Scientist: The target is an LprI family lysozyme inhibitor from Acinetobacter baumannii: MGIVSQNIDSPTNPVRFKLKEAQRAWIQYKEKDCQFQSSPVLKGSLYPFVHNACLVEKTENRIKELQDMQECRSGNEPGCL

The starting antibody Fv, numbered sequentially along each chain, is: VH: EVQLQQSGPELVKPGASVKISCKTSGYTSTRYLEYWVKQSLGKSLEWIGGNFPVLGIITYKQFFKGKATLTVDKSSSTAYMELRSLTSEDSAVYYCARLDFNGALLSYFWGQGTSVTVSS VL: DIVMTQSQKFMSTSVGDRVSVTCKSSQNINSELAWYQQKPGQSPKALIYSASTRYSGVPDHFTGSGSGTDFTLTISNVQSADLAEYFCQQFFDITLTFGGGTKLEIK

Folding the sequences together gives this model.
Amino acid sequence: MGIVSQNIDSPTNPVRFKLKEAQRAWIQYKEKDCQFQSSPVLKGSLYPFVHNACLVEKTENRIKELQDMQECRSGNEPGCL
Amino acid sequence: EVQLQQSGPELVKPGASVKISCKTSGYTSTRYLEYWVKQSLGKSLEWIGGNFPVLGIITYKQFFKGKATLTVDKSSSTAYMELRSLTSEDSAVYYCARLDFNGALLSYFWGQGTSVTVSS
Amino acid sequence: DIVMTQSQKFMSTSVGDRVSVTCKSSQNINSELAWYQQKPGQSPKALIYSASTRYSGVPDHFTGSGSGTDFTLTISNVQSADLAEYFCQQFFDITLTFGGGTKLEIK
Repeated sequence: MGIVSQNIDSPTNPVRFKLKEAQRAWIQYKEKDCQFQSSPVLKGSLYPFVHNACLVEKTENRIKELQDMQECRSGNEPGCL
Repeated sequence: EVQLQQSGPELVKPGASVKISCKTSGYTSTRYLEYWVKQSLGKSLEWIGGNFPVLGIITYKQFFKGKATLTVDKSSSTAYMELRSLTSEDSAVYYCARLDFNGALLSYFWGQGTSVTVSS
Repeated sequence: DIVMTQSQKFMSTSVGDRVSVTCKSSQNINSELAWYQQKPGQSPKALIYSASTRYSGVPDHFTGSGSGTDFTLTISNVQSADLAEYFCQQFFDITLTFGGGTKLEIK
């Protein structure tokens, strides 16, 4: 959802909008990549398990990336988004 | 490189239980299935059951429900299979095996096997 | 459960020959099948996955073919080191059943 505080947004820096665009692309990537990663077991009863495991892993990794991004901005460190 | 190291041979009496360990080293992926296989002397490989740790889902072949219990300790990367109410029919080599899914490629890993002998 | 059948328990051959090990499934499994080699006293070693894809490091005289219900592992130019038992395993269903095995004897 919105990781970046609205207090960081400015008239010339639409950080929230760009984050939304990144999430939209990431959702498409997650779905396509997990279909690809599960292709060796396509149409069998094993497919849902492999596909769901891939989705869980990618989602957990993305949550961690977003949490790291939020922690970086909270510390006001140089180079944060 | 992924390696599966199983616990050592077991000599046990009928009616007892045994717990076999399978420690995985060298892996970084969570997209895997870990499963167990029984091989009696001179016989085929029998799939016992499997574990998808990321999903917390464990499945058993019907014959082994009630005989085998699969667990995992994620902190030590160690899987366990407990066999209970042992009889001479349970004497076999037991393997842990792992199937990794990475970029539509499959990687296959097997433990060295654990011999279980049930003596009368 | 999906039954995997290897109709020949034993096969005898000579060095340099070509041999085919067959495996049949009780239902369509697409190409979701692996072949293993097991030498005496050792754990199984993967040779082929997805019916025809050679596992890394496997010599090219092992080839896999077939889809649906009928599958073949072909060993061309058989070598003495190919003395082993060969198993198929299906990955279509979560209950990952094995074939009964085929022991290859080298004269």

Colleague: All structures and outcomes here are predicted, with no binding measurements behind them.

Scientist: What do heavy Leu33Asp/Val54Asp and light Asn30Gly/Phe91Tyr do? Val54 touches target Ala53 and Val56, Asn30 hydrogen-bonds to target Leu42's backbone, and Leu33 and Phe91 make marginal contact.

Colleague: The mutant ranks worse and cannot be placed reliably, so the start remains the reference. Aspartates may suit this partly hydrophobic, partly acidic surface poorly.

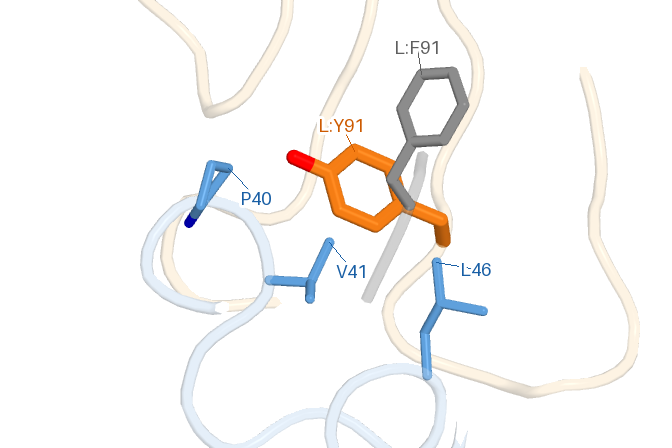
Light Phe91Tyr, overlaid on the starting pose near target Pro40, Val41 and Leu46, with the old side chain gray, the new orange and the target blue. These views use one predicted model apiece and draw its polar contacts as dashes; the text follows the consensus of the predictions, so the two can differ.

Scientist: And heavy Thr30Lys with light Asn30Ser? The threonine hydrogen-bonds to target Glu57, the asparagine to target Leu42's backbone.

Colleague: This comes out ahead in the prediction and becomes the reference. Lys30 forms a salt bridge with target Glu60, and Ser30 touches target Lys43. Charge pairing may help, though neither substitution is isolated.

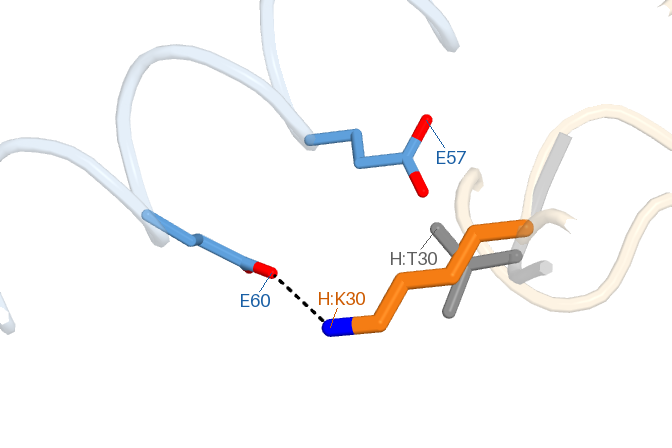
Heavy Thr30Lys beside target Glu57 and Glu60.

Scientist: Heavy Ile57 rests against target Phe49, and light Phe91 against target Val41. How about Ile57Leu/Phe91Trp?

Colleague: Predicted binding is weaker. Leu57 keeps its contact, but Trp91 leaves Val41, and heavy Lys30 loses its salt bridge, perhaps through a shift in fit.

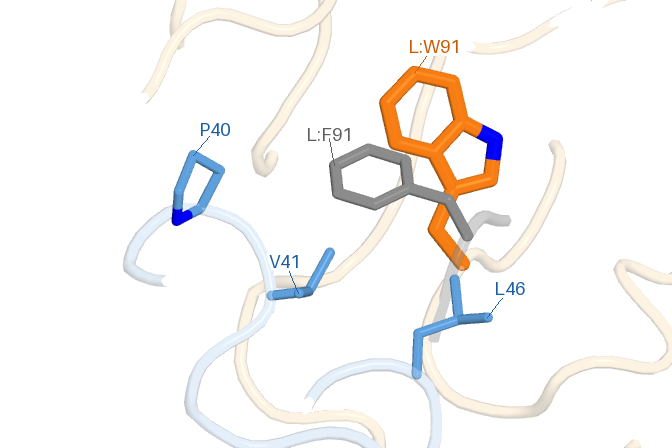
Light Phe91Trp near target Pro40, Val41 and Leu46.

Scientist: What about heavy Phe101Tyr with light Glu32Arg? Phe101 contacts target Val41 and Val50, while Glu32 meets target Val41 and hydrogen-bonds to Lys43's backbone.

Colleague: It ranks worse, with no dependable binding arrangement. Arginine may be unwelcome beside the positively charged Lys43, though the tyrosine could contribute.

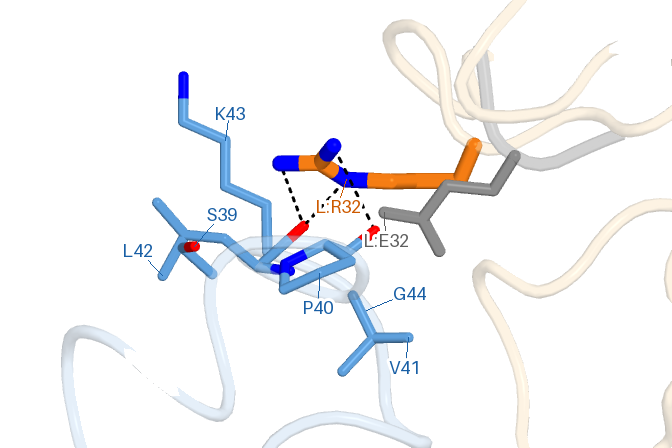
Light Glu32Arg by the target loop from Ser39 to Gly44.

Scientist: Heavy Arg31 hydrogen-bonds to target Gln37 and forms a salt bridge with Glu57. Suppose we make heavy Arg31Trp/Phe101Ile, also changing that ring beside the valines?

Colleague: The pair is predicted to be harmful, and the pose is uncertain. Tryptophan may be too bulky against the target's helix.

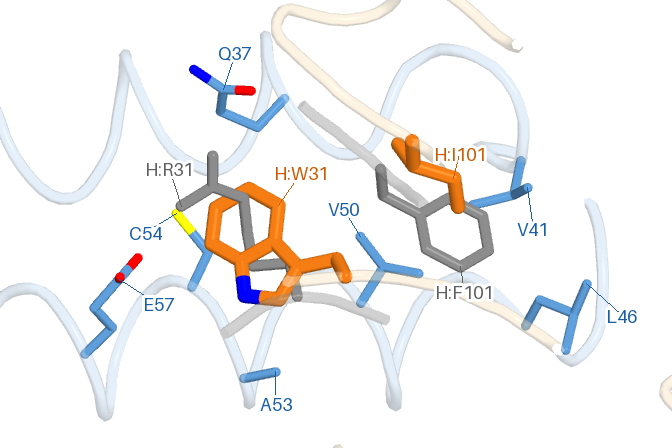
Heavy Arg31Trp/Phe101Ile with target Gln37, Val41, Val50 and Glu57.

Scientist: Consider heavy Lys30Thr/Val54Ile with light Phe91Tyr/Ile94Leu. On the target, Lys30 pairs with Glu60, Val54 touches Ala53 and Val56, Phe91 meets Val41, and Ile94 meets Leu46 and Phe49.

Colleague: Predicted binding is essentially unchanged, so the reference stays. The salt bridge goes, Ile54 additionally reaches target Glu57, and the light substitutions preserve their contacts. Either that bridge matters little or gains offset it.

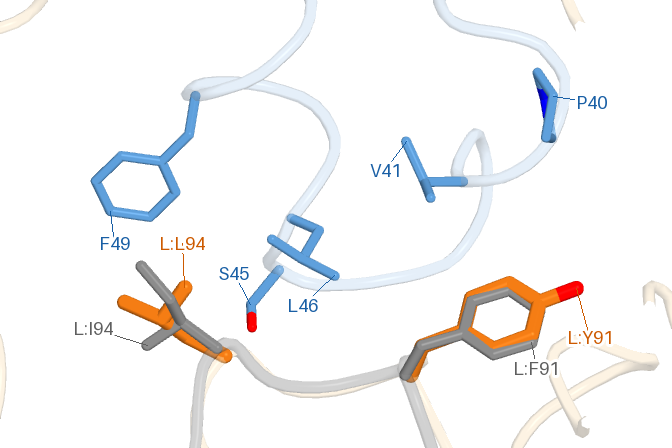
Light Ile94Leu/Phe91Tyr near target Val41, Leu46 and Phe49.

Scientist: And heavy Arg31Tyr with light Ile94Met, replacing the partners of target Glu57 and of Leu46 and Phe49?

Colleague: That comes out behind in the prediction. Met94 keeps those hydrophobic contacts. Tyr31 lies against the helix without arginine's hydrogen bond or salt bridge, and heavy Lys30's bridge also goes. Losing polar contacts without replacement may explain it.

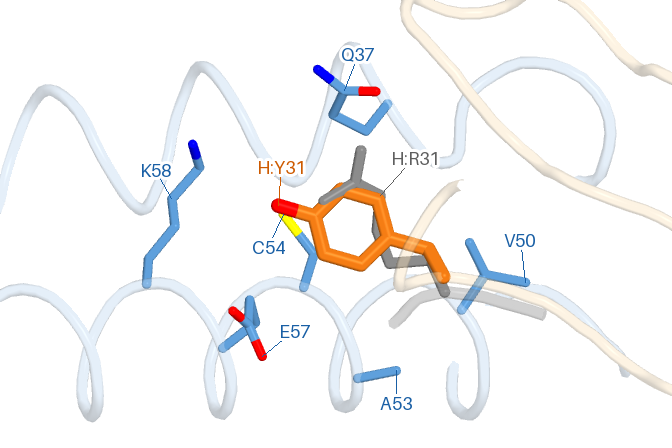
Heavy Arg31Tyr among target Gln37, Ala53, Cys54 and Glu57.

Scientist: What about light Phe91Tyr/Phe92Tyr? Phe91 touches target Val41, while Phe92 lies along target Lys43 and Gly44 and bonds backbone to backbone with Ser45.

Colleague: It ranks about level with the reference. The contacts persist, and Tyr92 adds a hydrogen bond to Lys43's backbone. Both hydroxyls seem tolerated, without evident benefit.

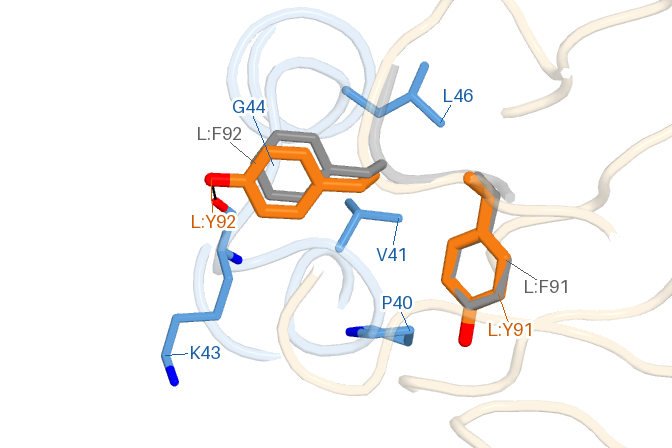
Light Phe92Tyr/Phe91Tyr beside target Val41, Lys43 and Gly44.

Scientist: Light Leu96 only grazes target Leu46. What if Phe91, on target Val41, changes with it, as light Phe91Trp/Leu96Tyr?

Colleague: The pair is predicted to be harmless, but no advance. Both rings contact Leu46 and both residues hydrogen-bond to target Ser45, while light Phe92, Asp93 and Ile94 give up contacts. That looks like an even trade.

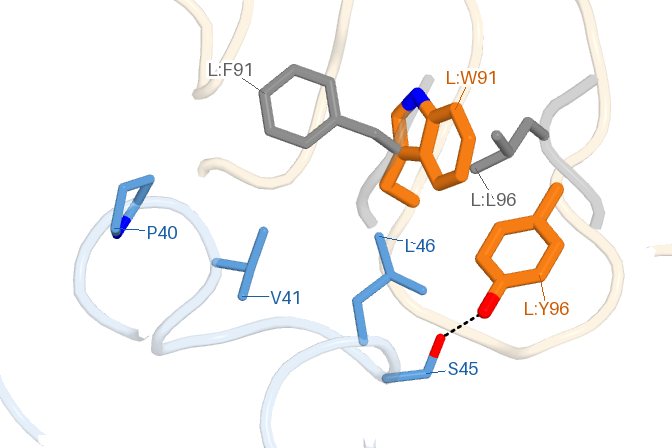
Light Phe91Trp/Leu96Tyr near target Val41, Ser45 and Leu46.

Scientist: How do heavy Arg31Leu/Phe52Lys/Phe101Trp and light Phe91Tyr fare? Arg31 pairs with target Glu57, Phe52 covers target Phe49, Val50 and Ala53, and the other rings touch target Val41.

Colleague: Predicted binding is reduced, and no trustworthy pose emerges. Burying lysine in that hydrophobic patch is a plausible cause, but the substitutions cannot be separated.

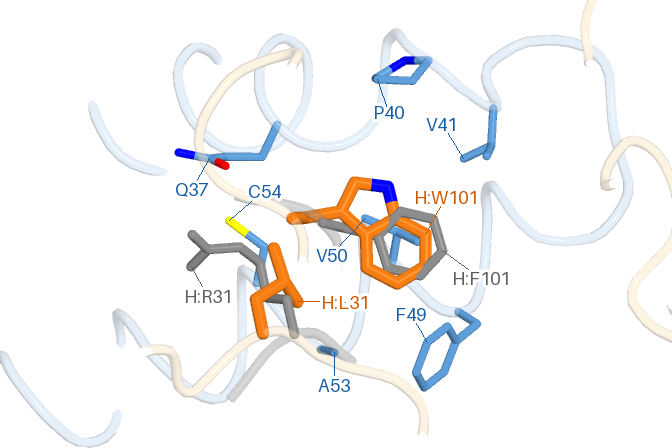
Heavy Arg31Leu/Phe101Trp with target Gln37, Val41 and Val50.

Scientist: Take heavy Phe101Ile/Asn102Ala with light Glu32Thr/Asp93Asn. On the target, Phe101 spans Val41 and Val50, Asn102 skims Gln37, and Glu32 and Asp93 hydrogen-bond to Lys43 and Ser45 respectively.

Colleague: The ranking hardly moves. Ile101 keeps Val50, and both light-chain hydrogen bonds disappear. A new backbone bond between heavy Ala104 and target Gln37 may compensate, or the lost contacts may be dispensable.

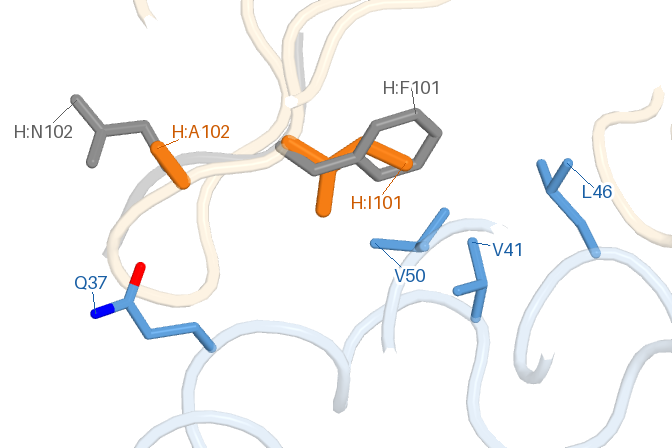
Heavy Phe101Ile/Asn102Ala near target Gln37, Val41 and Val50.

Scientist: And light Phe92Tyr/Ile94Leu, where the old residues touch target Lys43 and Gly44, and Leu46 and Phe49?

Colleague: Predicted binding stays about the same. Tyr92 again hydrogen-bonds to Lys43's backbone, and Leu94 keeps isoleucine's partners, so these similar side chains appear interchangeable.

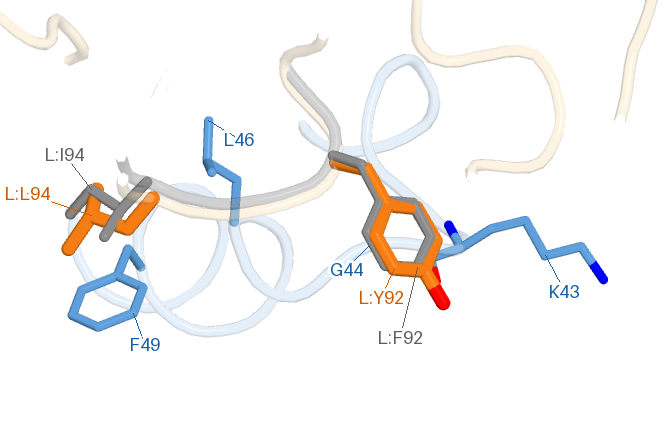
Light Phe92Tyr/Ile94Leu with target Lys43, Gly44, Leu46 and Phe49.

Scientist: What about heavy Phe52Leu with light Phe92Leu? One ring covers target Phe49, Val50 and Ala53, the other target Lys43 and Gly44.

Colleague: This mutant ranks worse, with its placement unresolved. At least one site probably needs an aromatic ring's broad face.

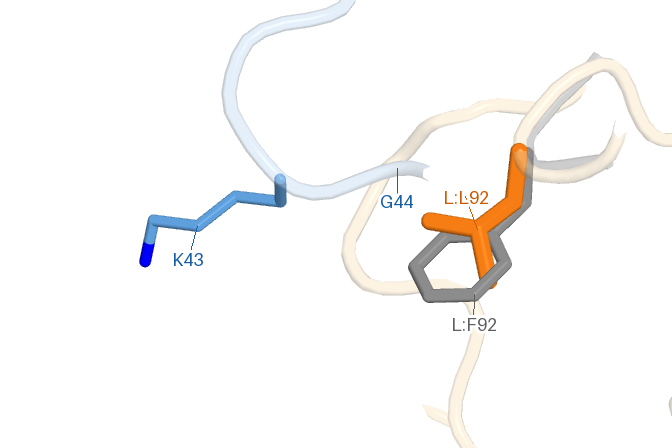
Light Phe92Leu beside target Lys43 and Gly44.

Scientist: Heavy Lys30 contacts target Glu57 and Glu60, and light Glu32 contacts target Val41 and Lys43. What happens with Lys30Tyr/Glu32Tyr?

Colleague: Predicted binding is stronger, making this the reference. Tyr30 lies across target Val56, Glu57 and Glu60, hydrogen-bonding to Glu60. Tyr32 spreads along the target loop from Pro40 to Gly44, bonding to the Leu42 and Lys43 backbone. Wider coverage may outweigh the lost salt bridge.

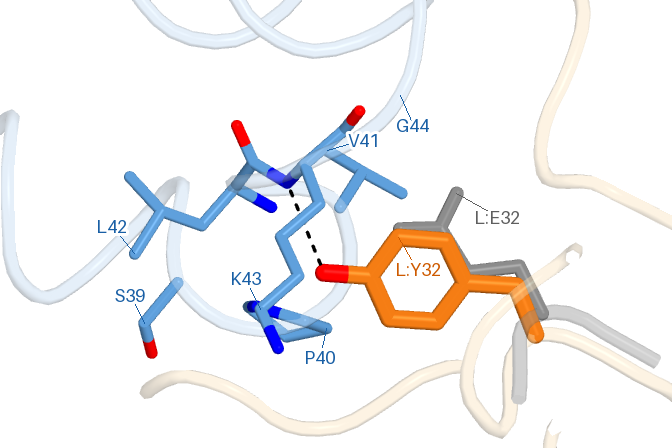
Light Glu32Tyr along the target loop from Ser39 to Gly44.

Scientist: Then heavy Arg31Asn with light Ile94Tyr? Arg31 still pairs with target Glu57, and Ile94 touches target Leu46 and Phe49.

Colleague: It ranks better and takes over as the reference. Asn31 hydrogen-bonds to target Val50's backbone, Tyr94 retains isoleucine's contacts, and heavy Tyr30 trades target Val56 and its Glu60 bond for Cys54. A compact polar residue may fit position 31 well, although Tyr94 could share the credit.

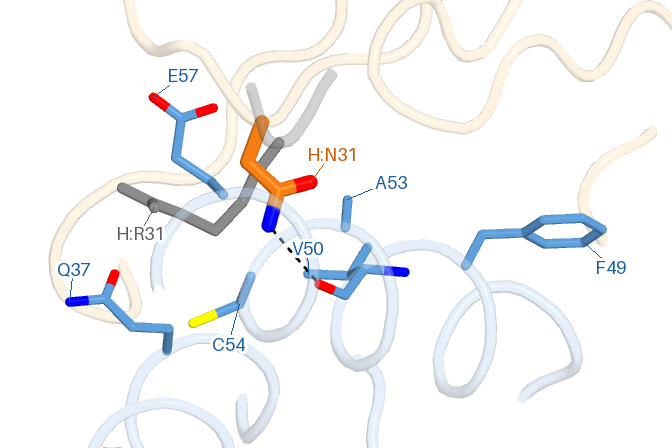
Heavy Arg31Asn near target Gln37, Val50 and Glu57.

Scientist: And light Ser30Lys/Tyr32Arg? Ser30 now just brushes target Lys43, while Tyr32 covers that loop and bonds to its backbone.

Colleague: It comes out far behind in the prediction. Lys30 contacts Lys43, and Arg32 bonds to the target's Pro40 and Leu42 backbone but loses Lys43. Like-charge repulsion and the missing ring are likely reasons, consistent with the earlier Glu32Arg mutant.

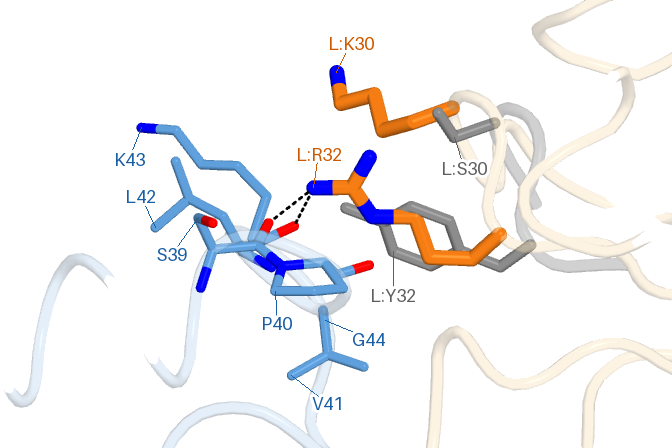
Light Tyr32Arg/Ser30Lys by target Pro40, Leu42 and Lys43.

Scientist: What of heavy Val54Lys with light Phe92Tyr/Tyr94Ile/Leu96Phe? On the target, Val54 touches Ala53 and Val56, Phe92 meets Lys43 and Gly44, Tyr94 meets Leu46 and Phe49, and Leu96 scarcely reaches Leu46.

Colleague: Predicted binding is improved, and all the substitutions carry forward. Lys54 keeps valine's contacts and adds salt bridges to target Glu57 and Glu60. Phe96 settles against Leu46, Tyr92 bonds to Lys43's backbone, and Ile94 keeps the same partners. Since Phe92Tyr made little difference in earlier mutants, Lys54 and Phe96 are plausible contributors, though neither is isolated.

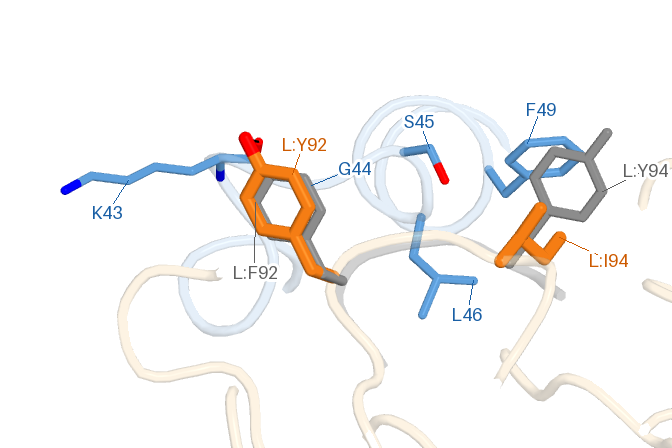
Light Phe92Tyr/Tyr94Ile with target Lys43, Gly44, Leu46 and Phe49.

Scientist: Which design is best overall?

Colleague: That one, carrying heavy Thr30Tyr/Arg31Asn/Val54Lys and light Asn30Ser/Glu32Tyr/Phe92Tyr/Leu96Phe. It ranks far better than the start, with moderate confidence in its predicted interface. Its sequence is: VH: EVQLQQSGPELVKPGASVKISCKTSGYTSYNYLEYWVKQSLGKSLEWIGGNFPKLGIITYKQFFKGKATLTVDKSSSTAYMELRSLTSEDSAVYYCARLDFNGALLSYFWGQGTSVTVSS VL: DIVMTQSQKFMSTSVGDRVSVTCKSSQNISSYLAWYQQKPGQSPKALIYSASTRYSGVPDHFTGSGSGTDFTLTISNVQSADLAEYFCQQFYDITFTFGGGTKLEIK

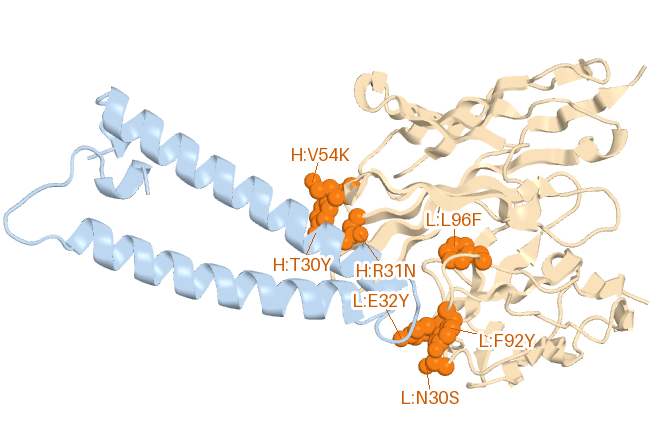
The final complex, with the target pale blue, the binder pale orange and side chains differing from the start as orange spheres.

Scientist: So what does this target want from a binder?

Colleague: The predictions favor hydrophobic cover over target Val41, Leu46, Phe49 and Val50, supplied by heavy Phe52, Leu55, Ile57 and Phe101 and light Phe91, Ile94 and Phe96. Along the target's Pro40 to Ser45 loop, they favor aromatic residues at light 32 and 92, with hydrogen bonds to its backbone. On the helix bearing target Glu57 and Glu60, they favor tyrosine at heavy 30, a small polar residue at heavy 31 and lysine at heavy 54.

They disfavor positive charge on light 30 and 32 near target Lys43, large hydrophobic residues at heavy 31, aspartates at heavy 33 and 54, and losing the rings at heavy 52 and light 92 together. Every mutant combines substitutions, so each single-position preference remains an inference.